# Swapping side chains in a nanobody against a Flavobacteriaceae toxin

A histidine sits at the end of a strongly acidic stretch of helix in this target, a toxin from Flavobacteriaceae. The starting nanobody gathered CDR2 and framework residues around that histidine, while its CDR3 reached across to a more hydrophobic patch.

Target sequence: MISGYTLSQEADDEIEDIFEYGEHKFGTSKAIEYLIGMNNHFEAIAKNPDIGKERKEIKDGLFSFPYVSHIIFYRKMDGYVRIIRVLYGGRDLIKFLF

Starting nanobody: EVQLVESGGGVVQPGGSLRLSCAASGFTISDYYMYWYRQAAGIERELIASILTSGKTYYVDSVKGRFTISRDNSENTMYLQMNSLRAEDTGLYYCARREPIRIGNLNPFDYWGQGTLVTVSS

Modelled complex:
């Protein structure tokens, strides 16, 4: 299936780290479930990019949508969305985005 | 043909050290995720450490600070340095490879070695 989203290199690296952390902390089955749910969220955002919160205080055109313990940051593109970051939601996000 | 051959297991006293090797052939180890697992009698295999293509390493809490995973790409060999060994570390240690994970394909094929036995006598 062709999805209506793309991943930045940073997001791809973050997803990899999330998976291996989860595998070692919670086991392979739970790490897989977490990433399946994350992909489902990416697809839902691509189908309706307006479901996220606009984050002008961080950067013009940046949107966010929560997924469990993480926050998905994305931009609306022409006909698709680009996933920019997937960051742990308990952090000072301005500090890590700059 | 893909092969993984573990070696370096043996009998050791509590508090001792061992270094395990996983010699790989038929592929380049730096192109894959590489793992160490162990299996005590009557228990499922347990993931203990991994090293990704980037060289990033991950450990389960029970071995953090005691075990170090590494690889030597010129020898196509992965290692597990095990220090401060405990009785609960006794088991059969396997190395494994996995294709890098993609968000759209989370069930890549694995290859496994035959294992090397580590016995920590208490």
């Amino acid at each position: 299936m062709i999805s209506g989203y793309t991943l930045s290199q940073e997001a791809d690296d973050e997803i990899e780290d999330i998976f291996e952390y989860g595998e070692h902390k919670f086991g392979t089955s739970k790490a897989i479930e977490y990433l399946i749910g994350m992909n489902n969220h990416f697809e839902a955002i691509a189908k309706n990019p307006d479901i996220g919160k606009e984050r002008k205080e961080i950067k013009d055109g940046l949107f966010s949508f929560p997924y469990v313990s993480h926050i998905i940051f994305y931009r609306k593109m022409d006909g698709y969305v680009r996933i920019i970051r997937v960051l742990y939601g308990g952090r000072d996000l301005i500090k890590f985005l700059f | 043909e893909v092969q993984l051959v573990e070696s370096g297991g043996g009998v050791v006293q509590p508090g001792g050290s061992l270094r395990l090797s996983c010699a790989a052939s038929g592929f380049t180890i730096s192109d894959y995720y590489m793992y160490w697992y162990r299996q005590a009698a009557g228990i499922e295999r347990e993931l203990i450490a991994s090293i990704l293509t980037s060289g990033k390493t991950y450990y389960v809490d029970s071995v953090k600070g005691r075990f170090t995973i590494s690889r030597d790409n010129s020898e196509n060999t992965m290692y597990l340095q095990m220090n401060s060994l405990r009785a609960e570390d006794t088991g059969l240690y396997y190395c494994a490879r996995r294709e890098p994970i993609r968000i759209g394909n989370l069930n890549p094929f694995d290859y496994w070695g035959q294992g090397t036995l580590v016995t920590v006598s208490s």

The complexes were modelled, so every structure and binding outcome here is a prediction rather than a measurement. Numbering runs sequentially along each chain and follows no antibody scheme. Each trial was made on the best design so far, which I call the parent.

## Trial 1: S50Y

With S50Y in place, the binder was predicted to bind far worse, and the swap was dropped. Ser50 in CDR2 had hydrogen-bonded to the target's Glu20 and His24. The variant could not be placed reliably on the toxin, but a reasonable inference is that a tyrosine ring was too bulky for the space the serine occupied.

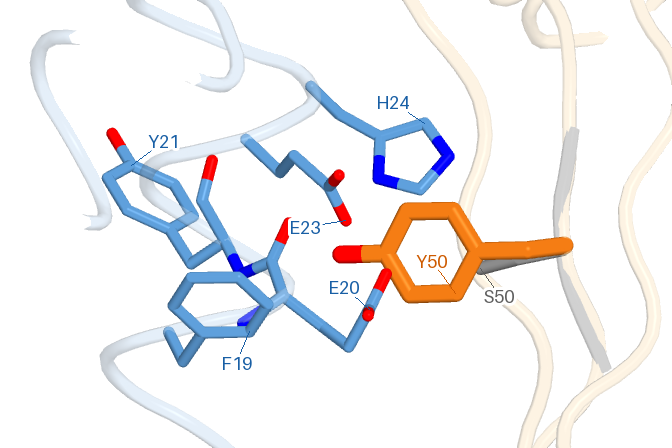
S50Y laid onto the parent's pose, with the old side chain gray, the new one orange and target residues, including Glu20 and His24, blue. Each close-up shows one of several predicted models, with close polar atoms joined by dashes; the text counts only contacts that most of the models share.

## Trial 2: L52F and L106Q

Once L52F and L106Q went in, modelled binding became far looser, so the parent stayed. The binder's Leu52 had rested against target Glu16 and Glu20, and its Leu106 against target Ile32 and Ile36. No dependable pose emerged. Crowding in CDR2 or a polar amide on the hydrophobic patch could each have been responsible.

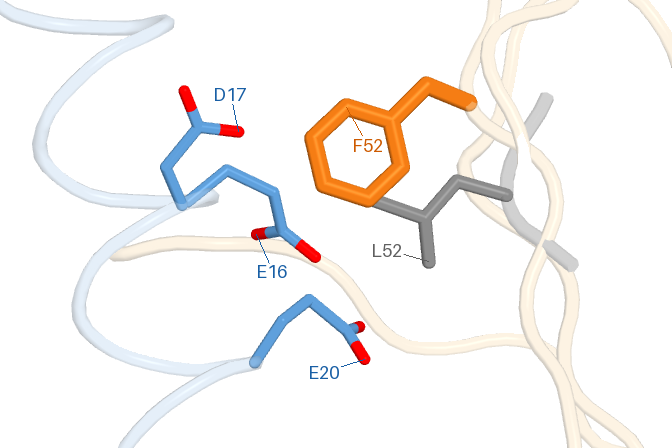
L52F beside target Glu16, Asp17 and Glu20.

## Trial 3: Y33N and I103V

For the variant with Y33N and I103V, predicted affinity rose sharply, and it became the parent. In CDR1, Asn33 kept the tyrosine's hydrogen bond to target Glu16 without the ring's packing. In CDR3, Val103 lay against target Leu35 and Asn39, as isoleucine had. Smaller side chains reaching the same partners may have eased the fit, though these contacts do not explain so large a gain.

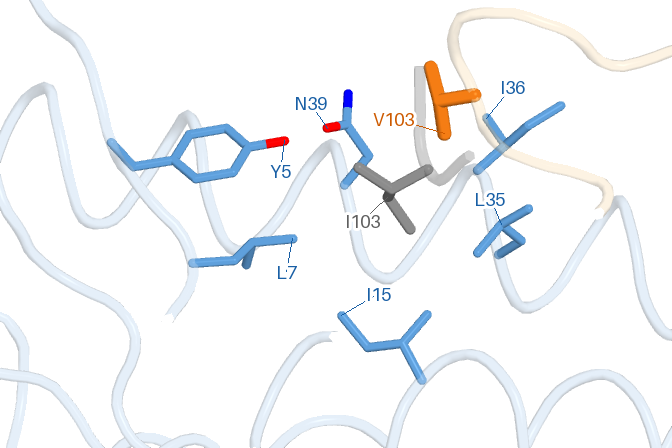
I103V among target residues including Ile15, Leu35 and Asn39.

## Trial 4: R98Y and V103Q

After R98Y and V103Q, the binder was expected to bind far more loosely, and neither swap was kept. Arg98 in CDR3 had formed salt bridges with target Glu20 and Glu23, which a neutral tyrosine cannot do. Glutamine also put a polar group where Val103 had met target Leu35. Either could have hurt, but the variant's pose was too uncertain to tell.

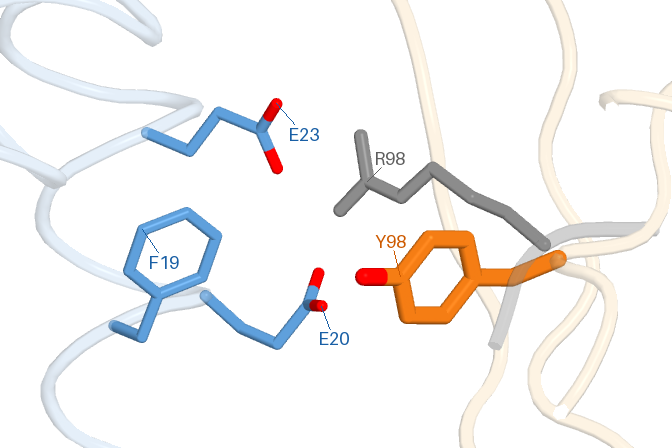
R98Y laid onto the parent's pose, near target Phe19, Glu20 and Glu23.

## Trial 5: L106I

With L106I, the binder was predicted to bind worse, and the parent stood. Leu106 in CDR3 had only grazed target Ile32, Leu35 and Ile36. Isoleucine settled against Ile32, but the binder's Arg102 lost its salt bridge to target Glu16. In this version of the loop, closer local packing may have come at the cost of a charge pair elsewhere.

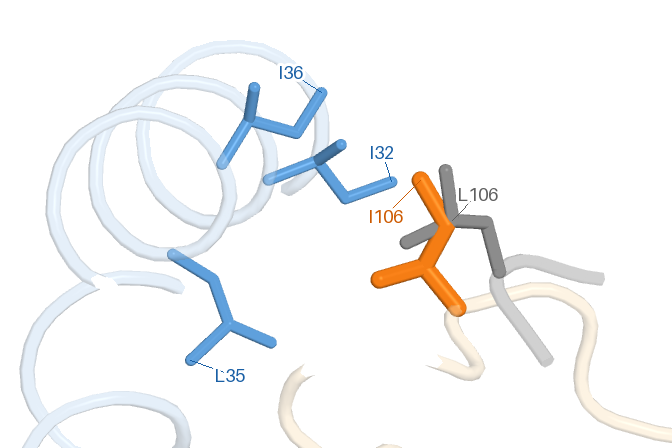
L106I next to target Ile32, Leu35 and Ile36.

## Trial 6: Y59H and R102F

Once Y59H and R102F were introduced, the modelled hold on the target loosened greatly, and both were discarded. Binder position 59 hardly reached target His24 with either side chain. Arg102, however, had been salt-bridged to target Asp12 and Glu16, whereas phenylalanine merely brushed target Leu35. Losing the positive charge is the likelier cause, although it was not tested alone.

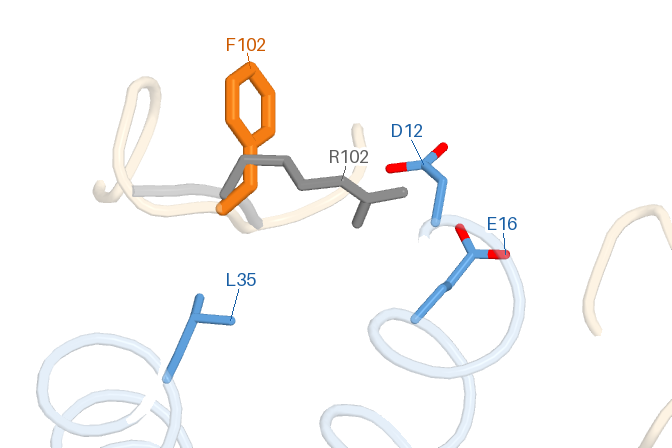
R102F with target Asp12, Glu16 and Leu35.

## Trial 7: N33Y

For the N33Y reversion, computed affinity fell relative to the parent, so Asn33 stayed. Tyrosine still hydrogen-bonded to target Glu16 and added packing against Glu20, while the binder's Ile101 picked up target Ile32. The extra contact therefore did not help. This single swap showed a preference for asparagine here, for reasons the contacts leave unclear.

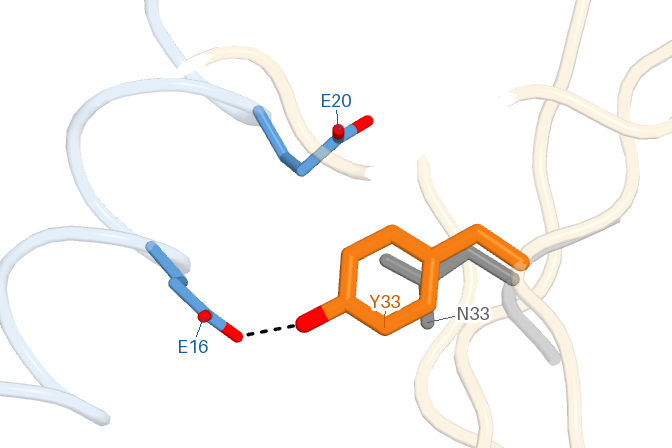
N33Y beside target Glu16 and Glu20.

## Trial 8: I29L, N33Y, Y58F and P100A

After I29L, N33Y, Y58F and P100A, predicted binding was looser, and the set was dropped. Binder position 29 had no lasting target contact either way. Phe58 gave up the tyrosine's hydrogen bond to target Asp17, but lay along Asp17, Glu20, Tyr21 and His24 and made a backbone hydrogen bond to His24. Ala100 lost the proline's contact with target Glu16. Tyr33 behaved as in trial 7 and could have accounted for the decline by itself.

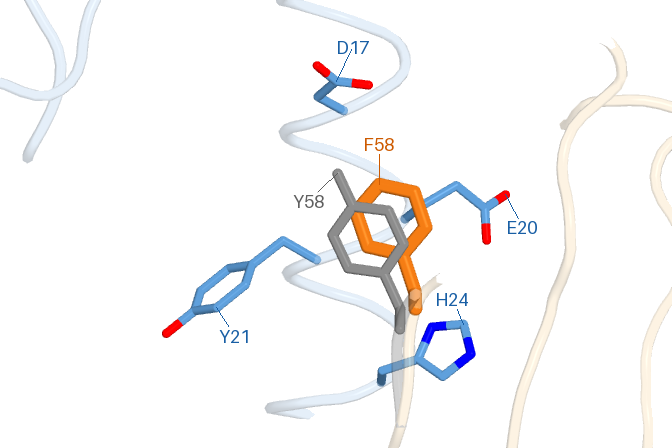
Y58F against target Asp17, Glu20, Tyr21 and His24.

## Trial 9: K56H and V103Q

With K56H and V103Q in place, the binder was modelled as binding far worse, and the parent was retained. In CDR2, Lys56's salt bridge to target Asp17 became a hydrogen bond from histidine. Gln103 left target Leu35 and Asn39 for Leu7, and the binder's Arg102 lost its bridges to target Asp12 and Glu16. Both variants containing Gln103 had now fared badly, though always alongside another swap.

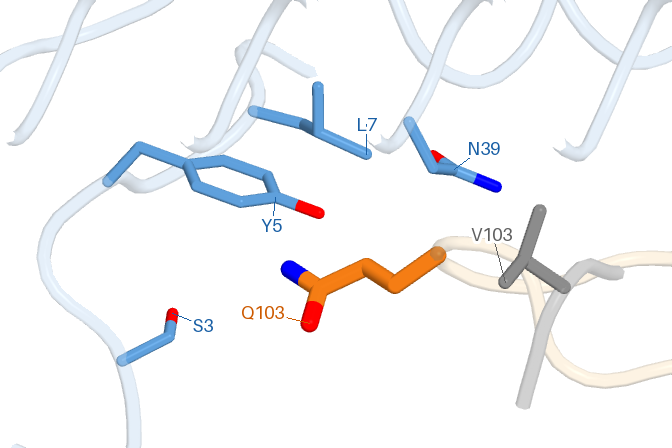
V103Q with the parent laid onto the new pose, near target Tyr5, Leu7 and Asn39.

## Trial 10: S50K

Once S50K was made, the binder was predicted to hold far more loosely, so serine stayed. Lysine did form salt bridges with target Glu20 and Glu23, but the serine's hydrogen bonds to target His24 disappeared. The binder's Leu47 also came off His24, and its Lys56 off target Asp17. Together with trial 1, this suggests that position 50 had little room, even for a complementary charge.

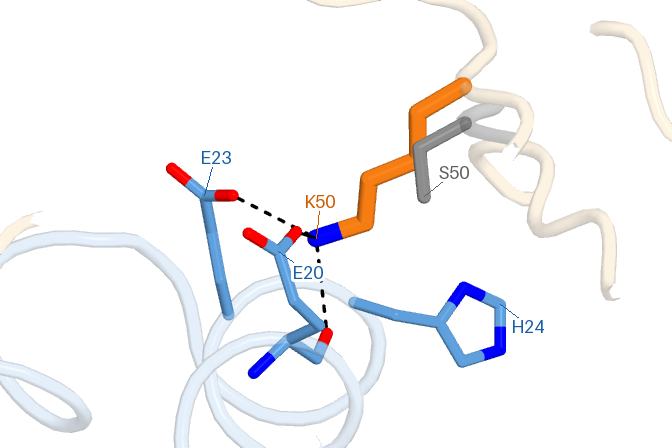
S50K among target Glu20, Glu23 and His24.

## Trial 11: N33Y, E99R, V103I and G104R

For the combination of N33Y, E99R, V103I and G104R, predicted affinity fell steeply, leaving the parent unchanged. Ile103 spread across target Ile15, Leu35, Met38, Asn39 and Phe42, and Arg104 reached target Tyr5, while Arg99 found no steady partner. Along the acidic helix, Tyr33 lacked the hydrogen bond to target Glu16, Tyr58 left target Tyr21, and Arg102 lost target Asp12. Those losses may have outweighed the gains, but no single swap can be blamed.

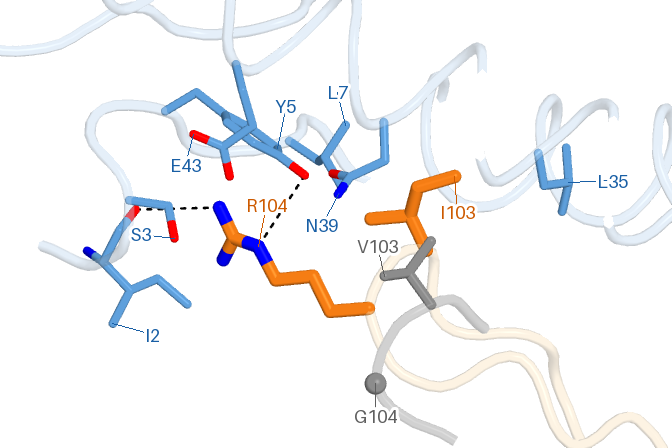
V103I and G104R near target residues including Tyr5, Leu35 and Asn39.

## Trial 12: Y58F, P100A, G104R and F109P

After Y58F, P100A, G104R and F109P, the binder was expected to bind tighter, and this became the parent. Where glycine had made no steady contact, Arg104 lay against target Tyr5 and hydrogen-bonded to it and to Ser3. The binder's Phe58 sat as in trial 8, Ala100 only skimmed target Glu16, and position 109 stayed off the interface.

Nearby, Ile101 gained packing and a backbone hydrogen bond with target Glu16, and Arg98 traded its bridge to target Glu20 for contact with Phe19. Removing one proline and adding another may have reshaped CDR3, but the credit belongs to the whole set.

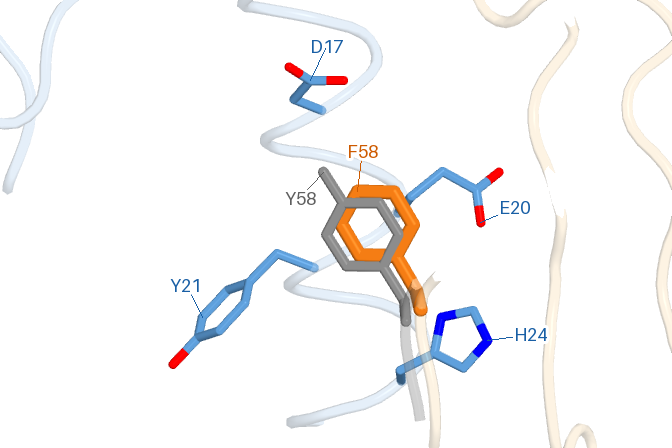
Y58F alongside target Asp17, Glu20, Tyr21 and His24.

## Trial 13: R104F

With R104F, predicted binding was far worse, and arginine was kept. Phenylalanine still lay against target Tyr5 and also met Asn39, but its ring could not hydrogen-bond to Ser3 or Tyr5. Elsewhere, Val103 slipped off target Leu35, and Phe58 lost its backbone bond to target His24. Packing alone apparently could not replace the arginine's polar contacts.

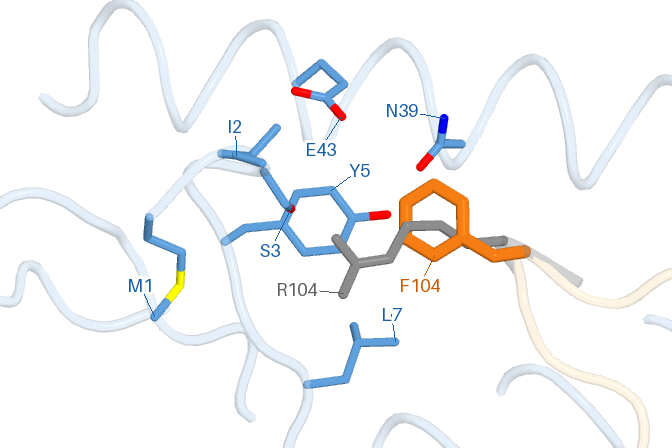
R104F near target residues including Ser3, Tyr5 and Asn39.

## Trial 14: I101H

Once I101H went in, computed binding was much looser, and the swap was rejected. Ile101 had rested on target Glu16 and Phe19, with a backbone hydrogen bond to Glu16. Histidine kept only the Phe19 contact, and the binder's Arg98 came off that ring. The branched aliphatic side chain may have held the loop against the helix in a way the flat, polar imidazole could not.

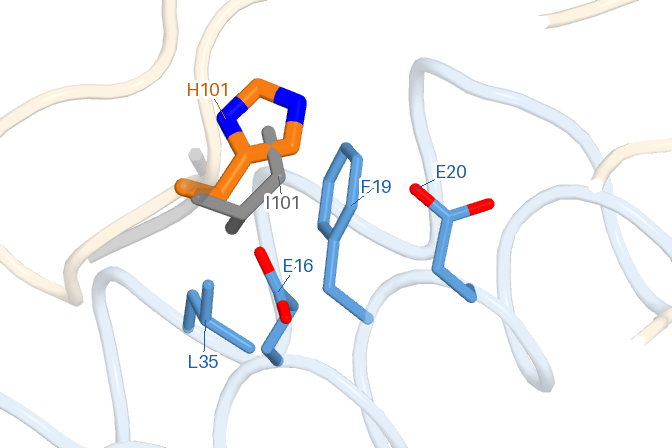
I101H with target Glu16, Phe19, Glu20 and Leu35.

## Trial 15: Y35F, S50R, R98Y and R102K

For the variant carrying Y35F, S50R, R98Y and R102K, predicted affinity dropped far below the parent's, and nothing was carried forward. There was no trustworthy pose to inspect. The swaps removed Tyr35's hydroxyl, a likely partner for target Glu20, and the charge that paired Arg98 with target Glu23. They also enlarged binder position 50 and shortened the side chain reaching target Asp12, so several causes are plausible.

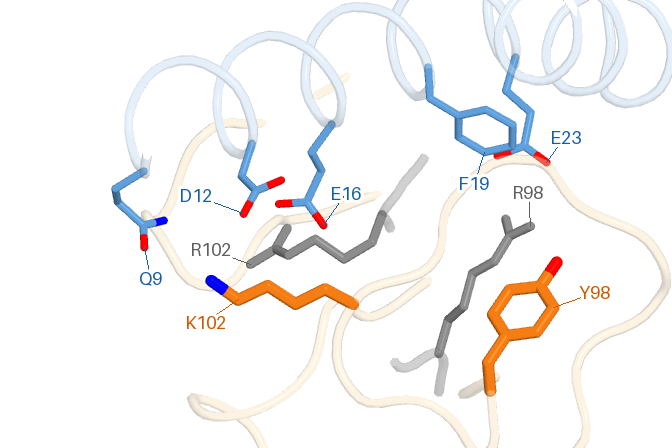
R102K and R98Y laid onto the parent's pose, near target Asp12, Glu16, Phe19 and Glu23.

## Trial 16: N105R

After N105R, the binder was predicted to bind about as before, and the parent kept Asn105. Neither side chain made a lasting contact with the toxin. Extra positive charge seemed to offer little without a partner in reach, even against an acidic site.

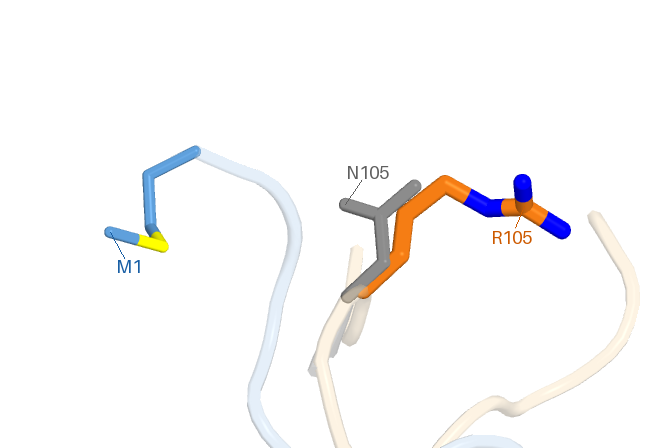
N105R with target Met1.

## Trial 17: R98Q and V103L

With R98Q and V103L in place, modelled binding was far worse, and both were dropped. Leu103 touched the same target residues as valine: Ile15, Leu35, Asn39 and Phe42. Gln98 reduced the salt bridge with target Glu23 to a hydrogen bond and lost Phe19, while the binder's Asn33 let go of target Glu16. The contacts point toward the missing arginine, though leucine's bulk may have contributed.

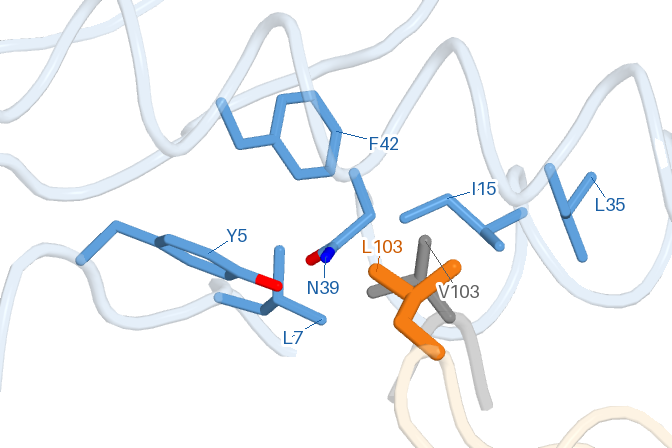
V103L among target residues including Ile15, Leu35, Asn39 and Phe42.

## Trial 18: L106I

Once L106I was made on this parent, the binder was predicted to bind more tightly, and the swap was kept. Leu106 had lain against target Phe19 and Leu35, and isoleucine held both while adding Ile32. The same swap had hurt in trial 5, but this time no salt bridge was lost. The swaps from trial 12 had presumably positioned the loop differently, so a rejected swap can be worth revisiting after its surroundings change.

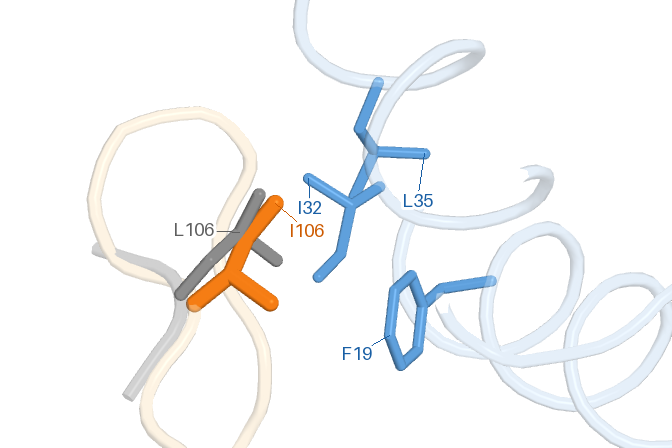
L106I against target Phe19, Ile32 and Leu35.

## What this target wants from a binder

The best design came from trial 18 and was predicted, with a confidently modelled interface, to bind far better than the start. It carried Y33N, Y58F, P100A, I103V, G104R, L106I and F109P.

Final nanobody: EVQLVESGGGVVQPGGSLRLSCAASGFTISDYNMYWYRQAAGIERELIASILTSGKTFYVDSVKGRFTISRDNSENTMYLQMNSLRAEDTGLYYCARREAIRVRNINPPDYWGQGTLVTVSS

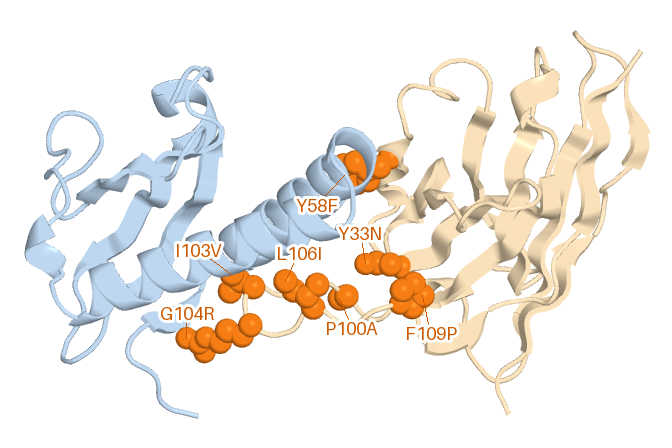
The final complex, with the target pale blue, the binder pale orange and side chains that differ from the start as orange spheres.

Along the acidic helix, the predictions favored positive charges with definite partners: binder Lys56 at target Asp17, Arg98 at Glu23, and Arg102 at Asp12 and Glu16. Hydrogen bonds filled in between them, from binder Asn33 to target Glu16, Tyr35 to Glu20, and a small Ser50 to Glu20 and His24. The binder's Leu47, Phe58 and Val60 surrounded that histidine, and its Asp61 paired with target Lys25.

On the hydrophobic patch around target Phe19 and Leu35, the models favored branched aliphatic side chains, namely the binder's Ile101, Val103 and, in the final loop, Ile106. Beside target Tyr5, they preferred an arginine at binder position 104, able both to pack and to hydrogen-bond.

The predictions argued against large residues at binder position 50, tyrosine at 33, histidine at 101 and phenylalanine at 104. On the weaker evidence of combined swaps, they also disfavored glutamine at 103 and giving up the positive charge at 56, 98 or 102.